The binder covered a stretch of helix, strand and loop on the ribonuclease P protein component from Actinomycetaceae. This surface was rich in arginine and lysine, with a patch of nonpolar side chains and an exposed length of strand backbone among them.

The target sequence was: MLRAENRLTRQEGFATTLRKGSKSGNNVLVVSVLPVSDDRPTRAGIIVGKRQVPRSSARNRIKRRLRPLVQSRLSPLPRGSTVVVRALGGADNVSSEELGRNLDRLLALALKKSRRPRAVEAPVNHE

The starting design, a 63-residue minibinder with three helices, was: HDPPYSIFAEFFRYLRRRGIYRIRSARELYRLIREFIRENIDMDPEDEENLAAGMLIELLKMQ

Co-folded model of the target and the binder:
């Protein structure tokens, strides 16, 4: 179980993050990140697709492994962010270390996407 | 774009498979969302209502 202060709320919750958040994913995880505001703790939630992981024992194992990995990665994120981590069929086939490396990469990619628009960047002009 | 798993698209497909074309009340919509989550999503029980209520709000905005 994630710490209470780091759990999603109804107002800044799963559906808002899944709809509006920037996404990155592979066959192991899909991560949605929504940077919302400063000065609040980052909040997260974990879900597992029943179609992708049909056995409940496997889903429980995935959740047990993901909770500490997600918990330890919230403080580096922008304060006030919300995150949803969705585990897929590949999640039970990798070590906890590899699962953490996947999470790191996908969080970084989703954050990079969330900080754009490219339209704000001025083109470099060297003449 | 990204063809990420979209929980809303999954929900609409779930409705189509059930032959549900019309939802007549917010209460009925919420019940269907709860059934969909129970059948398709594994998450901590304390978070199910968060997801269901949030999906209801987002779908009502689309009307």
């Amino acid at each position: 179980m994630l710490r209470a202060e780091n759990r999603l709320t109804r107002q800044e919750g799963f559906a808002t993050t899944l709809r509006k958040g920037s996404k990155s994913g592979n066959n192991v995880l899909v991560v949605s990140v929504l940077p919302v505001s400063d000065d609040r703790p980052t909040r997260a939630g974990i879900i597992v697709g029943k179609r992708q992981v049909p056995r409940s024992s496997a889903r429980n194992r995935i959740k047990r492994r993901l909770r500490p990995l997600v918990q330890s990665r919230l403080s580096p994120l922008p304060r006030g962010s919300t995150v949803v981590v969705r585990a897929l069929g590949g999640a039970d086939n990798v070590s906890s270390e590899e699962l953490g490396r996947n999470l790191d990469r996908l969080l970084a990619l989703a954050l990079k996407k969330s900080r754009r628009p490219r339209a704000v960047e001025a083109p470099v002009n060297h003449e | 774009h990204d063809p990420p798993y979209s929980i809303f698209a999954e929900f609409f497909r779930y409705l189509r498979r059930r032959g549900i074309y019309r939802i007549r009340s917010a209460r009925e919509l919420y019940r269907l969302i709860r059934e969909f989550i129970r059948e398709n999503i594994d998450m901590d029980p304390e978070d199910e209502e968060n997801l269901a209520a949030g999906m209801l709000i987002e779908l009502l905005k689309m009307q």

All structures here were computed, and every effect on binding is a prediction that no experiment has checked.

At the outset, the loop between the binder's second and third helices lay along the target's strand at I47 and V48, while the first and third helices flanked the target's helix bearing F14, A15, L18 and R19. Each mutant was made from the best design so far, called the reference, and compared with it.

The first mutant, R17->G, was about as likely to bind as the starting design, by the model. In the binder's first helix, R17 had sat near another positive charge, the target's R51. Glycine removed that pairing and made no lasting contact, while binder E49 lost its salt bridge to target R10. Any relief from repulsion brought no net gain, and arginine stayed.

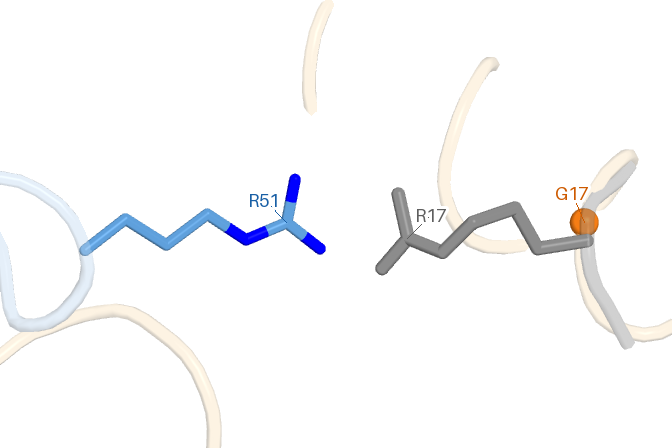
R17->G is shown near target R51, with the old side chain in gray, the new one in orange and target residues in blue. Each close-up shows one of several predicted models, with close polar atoms joined by dashes; a bond that most other predictions lack is treated as absent in the text.

H1->S also left the predicted chance of binding essentially unchanged. Neither residue at the binder's N-terminus held a steady contact with the target, and histidine was retained.

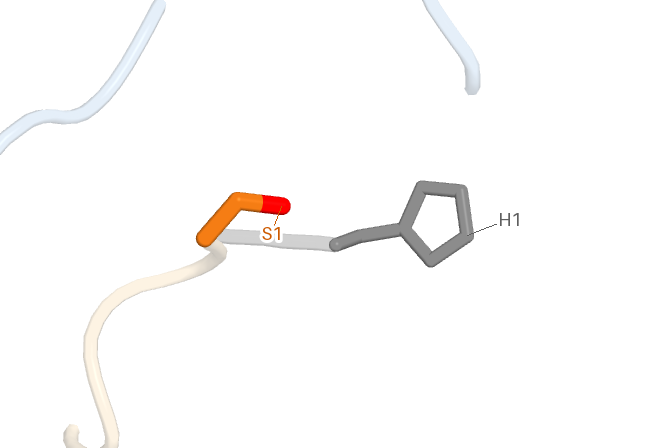
H1->S is shown with the old binder laid onto the new pose and no target residue close enough to draw.

With E39->I and L51->P together, the model made binding far less likely. Binder E39, in the second helix, had only grazed target K50, but L51, in the third, had rested against target F14 and A15. The mutant could not be placed reliably. Proline lacks the backbone NH that a helix needs, making it the likelier culprit, although the pair was not separated.

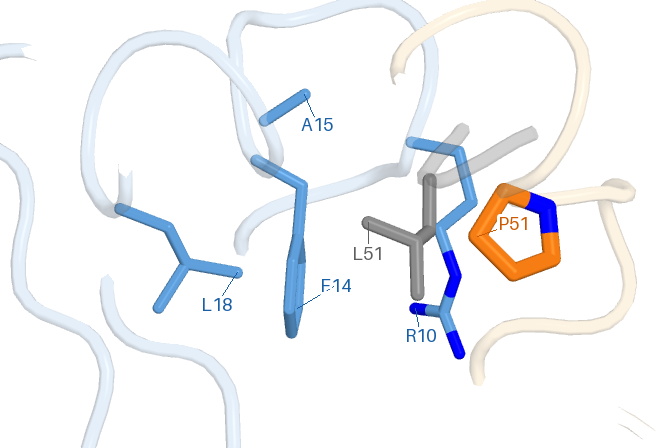
L51->P is shown with target R10, F14, A15 and L18.

G54->V was much less likely to bind in the model. This glycine in the binder's third helix had just brushed target A15, and with valine no dependable pose emerged. A residue with little contact can still matter: having no side chain probably let the two helices approach closely.

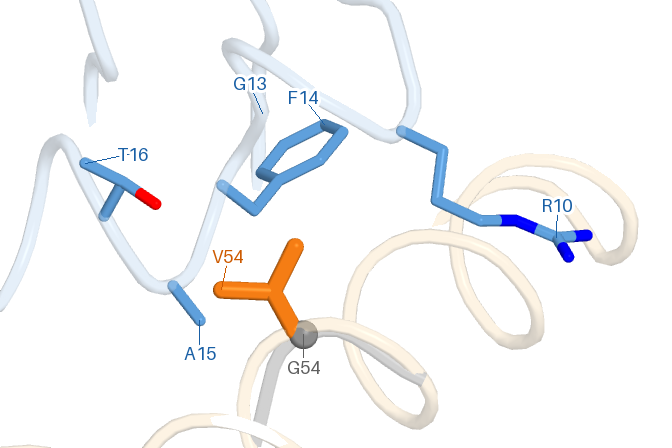
G54->V is shown near target G13, F14 and A15, with the mutant laid onto the earlier design's pose.

Combining G54->V with M62->W likewise made predicted binding far less likely. Binder M62, near the C-terminus, had lightly touched target R19, and the mutant's position was again uncertain. Valine alone had already done this, so little could be learned about tryptophan.

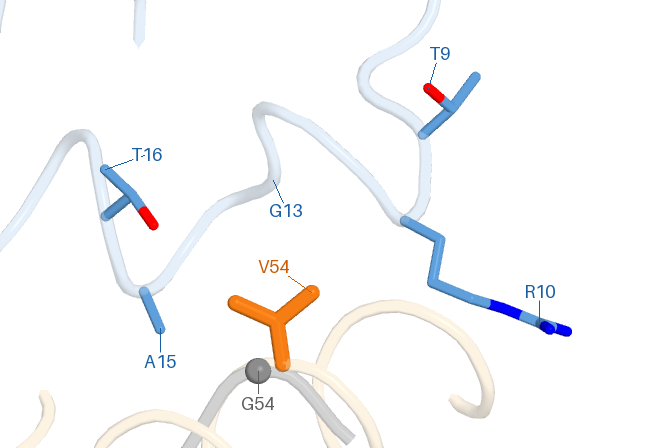
G54->V is shown with target T9, R10, G13, A15 and T16.

The mutant carrying P3->E and N40->Y was more likely to bind, by the model, and became the reference. In the binder's first helix, E3 brushed target K23 where proline had made no steady contact. At the end of the second helix, Y40 preserved asparagine's backbone hydrogen bond with target K50 and its hydrogen bond to target R51, and added packing against that arginine. Binder E58 also settled against target A15. An acid suits a lysine and an aromatic ring can lie along an arginine, so either replacement may have helped.

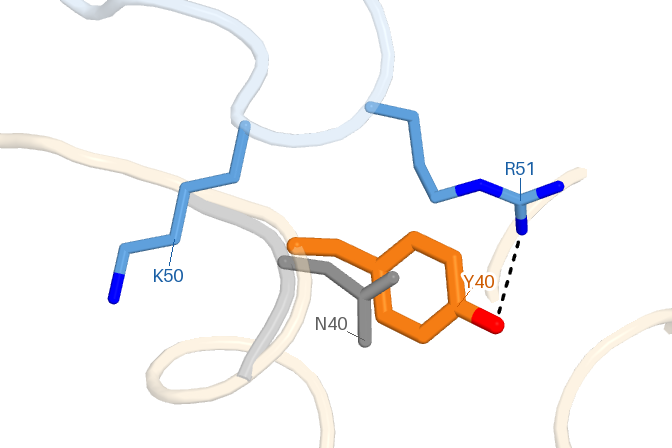
N40->Y is shown beside target K50 and R51.

E39->D with L51->P was computed to be far less likely to bind than the new reference. Binder E39 had been marginal at target K50, whereas L51 had leaned on target F14 and A15, and the mutant had no trustworthy pose. Getting this result with a second residue at 39 strengthened the suspicion against proline.

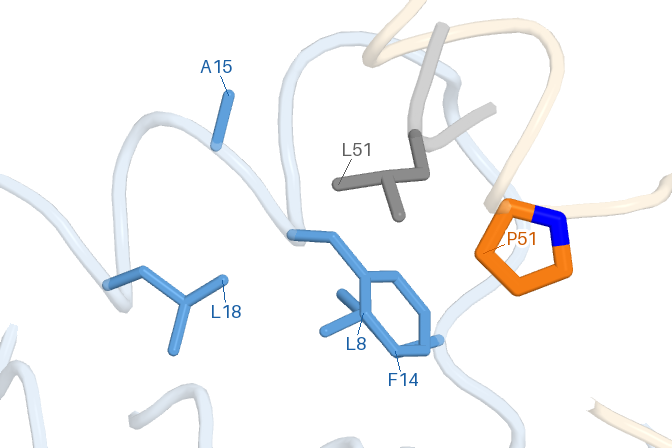
L51->P is shown among target L8, F14, A15 and L18.

P4->L raised the modelled likelihood of binding and was carried forward. Proline, early in the binder's first helix, had scarcely reached target K23; leucine nestled against target A15, L18 and R19. Its neighbors changed partners too. Binder D2 met target R19, and E3 gained packing and a backbone hydrogen bond with target L18, while binder Y5, I7 and F8 lost their packing on target V30, L18 and R19, respectively. Leucine probably helped both by covering nonpolar surface and by freeing the backbone from proline's ring.

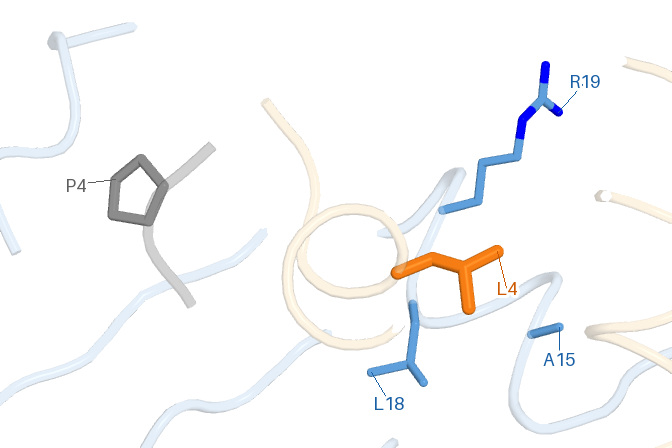
P4->L is shown against target A15, L18 and R19, with the old binder laid onto the new pose.

I41->F was more likely to bind again, according to the model, and joined the reference. In the binder's loop, isoleucine had touched target I47; the larger ring held that contact and reached target R86 as well. Binder D44 gained contact with target M1, although D42 lost packing against target K63 and N50 lost a hydrogen bond to the backbone of target L8. Binder R13 also ceased to sit near the like charge of target R51. The ring's ability to span a nonpolar side chain and an arginine plausibly explained the gain.

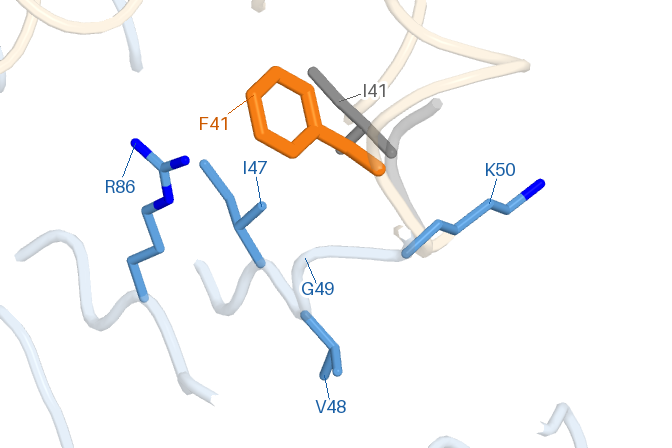
I41->F is shown with target I47, V48, G49, K50 and R86.

The pair E3->N and D42->E was less likely to bind, by the model. In the reference, binder E3 had salt bridges to target K23 and R86 and a backbone hydrogen bond with target L18; neutral asparagine only skimmed L18 and K23. In the loop, E42 kept aspartate's backbone bond to target V48 and salt bridges to target R59 and K63, but lost its packing against target K50. The larger loss of contacts was at position 3, though neither replacement was tested alone.

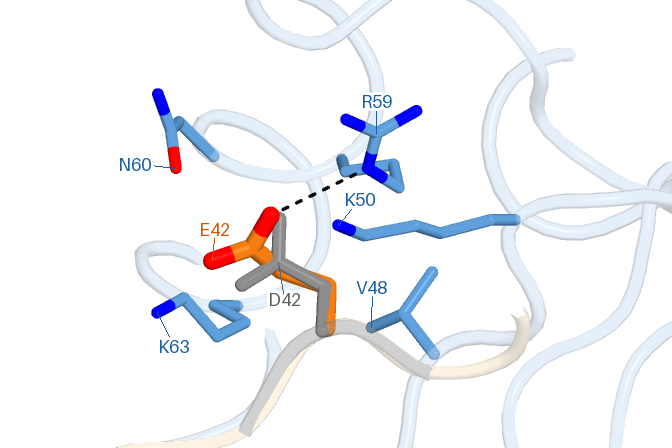
D42->E is shown with target V48, K50, R59, N60 and K63.

E39->M made no appreciable difference to the predicted likelihood of binding and was not kept. Methionine, like glutamate, only grazed target K50, suggesting that this binder position did not need a charge.

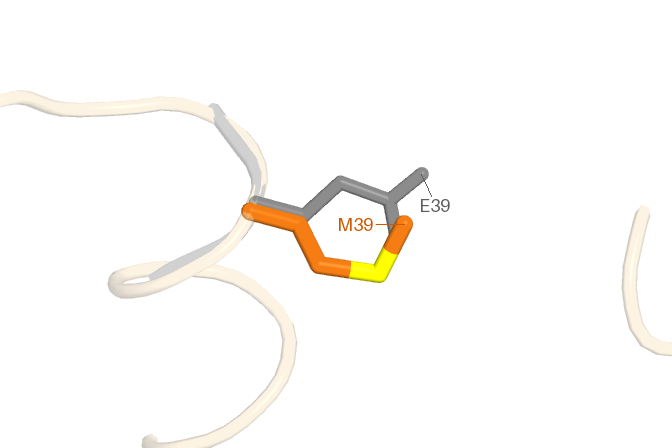
E39->M is shown with no target residue close enough to draw.

For I7->F, the model rated binding about as likely as before. Isoleucine in the binder's first helix had been in slight contact with target L18 and R86, and phenylalanine pressed against both and against target I47. However, binder F41 lost its contact with R86, so one ring may simply have displaced the other. Isoleucine remained.

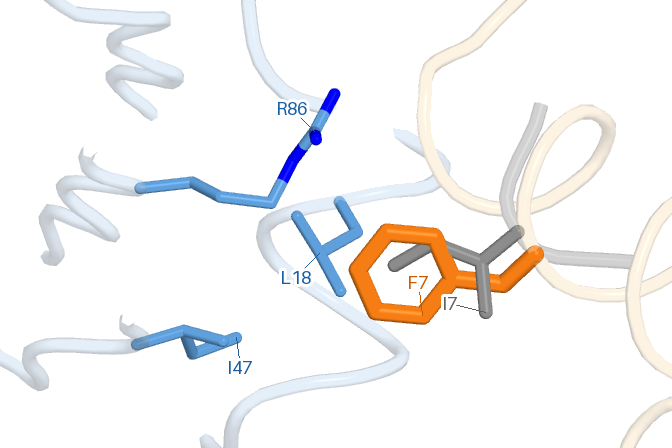
I7->F is shown with target L18, I47 and R86.

L4->A with E10->Y left the binder far less likely to bind in the model. Alanine lost leucine's hold on target A15, L18 and R19, while binder position 10 had no steady contact with either side chain. The pose shifted: binder H1, D2 and E3 lost contacts with target K23, R19 and L18, respectively, and I7 and F8 returned to their former partners. This fitted a role for leucine as the anchor of the N-terminal end, without excluding an effect of tyrosine.

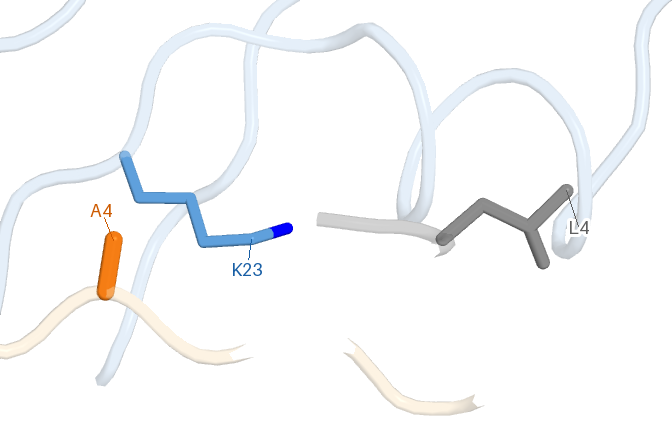
L4->A is shown near target K23, with the old binder laid onto the new pose.

D47->Y sharply lowered the computed likelihood of binding. Aspartate in the binder's third helix had lain against target F14, and tyrosine extended this contact to target R7 and G45. Yet binder M43 came away from target F14, D44 from target M1, and H1 from target K23. The bulky ring may have disturbed the neighboring loop, and it also removed a negative charge facing a basic surface.

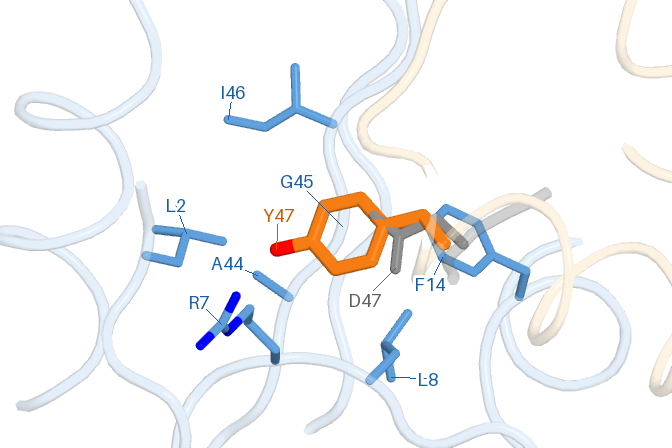
D47->Y is shown with target R7, L8, F14 and G45.

By the model, N50->W was less likely to bind. This asparagine in the binder's third helix had hydrogen-bonded to the backbone of target T9 and F14. Tryptophan lay against target T9, R10 and F14 without those bonds, and binder D47 gained a salt bridge to target R7. The added contacts apparently did not compensate for a small amide matched to the backbone.

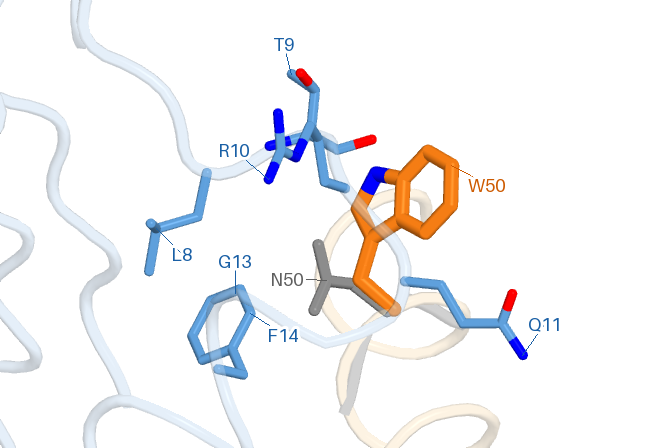
N50->W is shown with target T9, R10, G13 and F14.

I7->M was neither more nor less likely to bind in the prediction, and was set aside. Methionine turned the binder's light touch on target L18 into firmer packing, but as with phenylalanine, extra contact here brought no clear benefit.

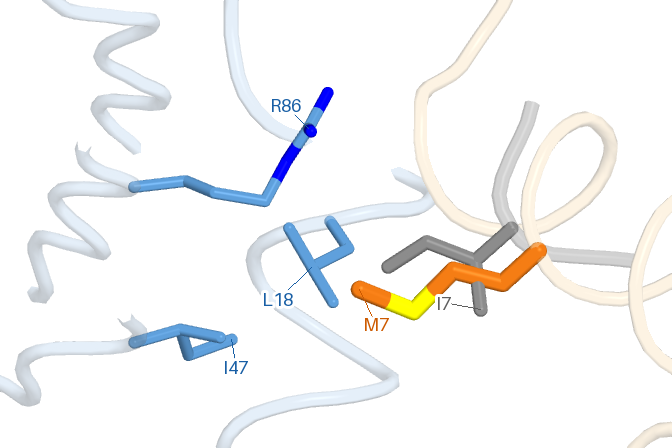
I7->M is shown with target L18, I47 and R86.

E39->H together with L51->Y reduced the modelled chance of binding. Histidine remained as marginal at target K50 as glutamate had been. Tyrosine kept leucine's contact with target F14 and added target L18 and I47. Binder N50 and A53 gained contact with target R10, while H1 lost its bond to target K23 and F41 parted from target R86. Crowding by tyrosine was a plausible cause, though histidine's share was unknown.

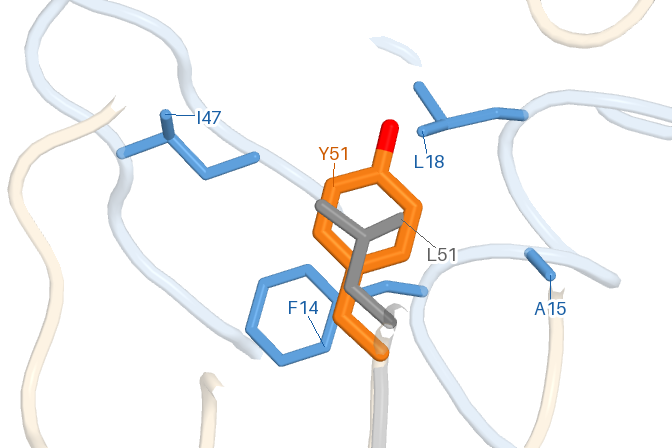
L51->Y is shown with target F14, A15, L18 and I47.

F41->Y left binding about equally likely, by the model. The binder's ring still met target I47 but no longer packed against target R86, so that contact was seemingly not essential and may not have been why F41 helped. Phenylalanine stayed.

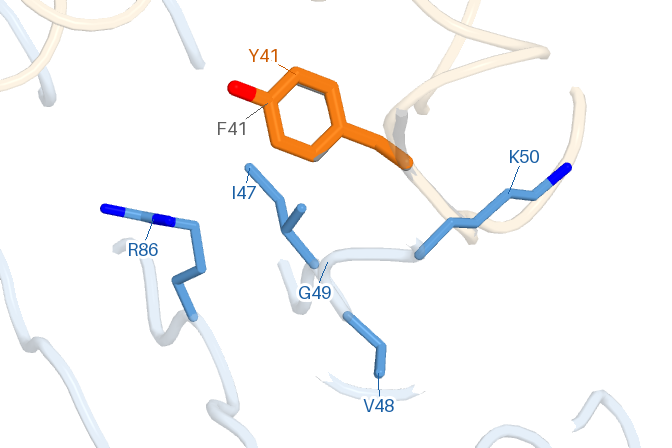
F41->Y is shown with target I47, V48, G49, K50 and R86.

L51->A was less likely to bind, the model indicated. Alanine still touched target F14, but binder M43 lost its contact with that ring, N50 its hydrogen bond to target T9, and H1 its bond to target K23. Alongside the proline and tyrosine mutants, this suggested that the site suited a medium-sized, helix-compatible nonpolar side chain.

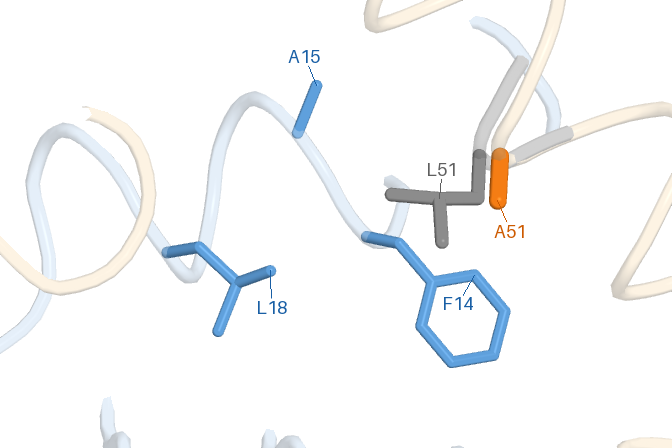
L51->A is shown with target F14, A15 and L18.

The best design overall carried P3->E, P4->L, N40->Y and I41->F. By the model, it was far more likely to bind than the starting design, and its interface was predicted with confidence.

Its sequence was: HDELYSIFAEFFRYLRRRGIYRIRSARELYRLIREFIREYFDMDPEDEENLAAGMLIELLKMQ

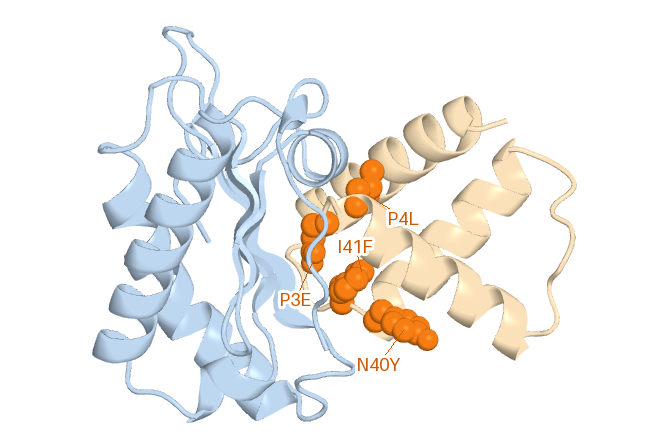
The whole final complex is shown with the target in pale blue, the binder in pale orange and the side chains that differ from the start as orange spheres.

The predictions favored nonpolar coverage of the target's F14 to R19 helix, with leucine at binder positions 4 and 51, supported by M43, and glycine at 54 beside target A15. Along the target's strand and the loop after it, they favored an aromatic ring at binder position 41 against target I47, with backbone hydrogen bonds from binder Y40 and D42 to target K50 and V48. Acids met the surrounding positive charges in the best design: binder E3 paired with target K23 and R86, D42 with R59 and K63, D44 with R67, E46 with R7, and E58 with R19, though none of these bridges was tested alone.

Small polar side chains were preferred at binder positions 47 and 50, where large rings added contacts yet made predicted binding less likely. The results also argued against valine at 54, against proline, alanine or probably tyrosine at 51, and against proline or probably alanine at 4. The single replacements tried at binder positions 1, 7, 17 and 39 offered no clear predicted gain.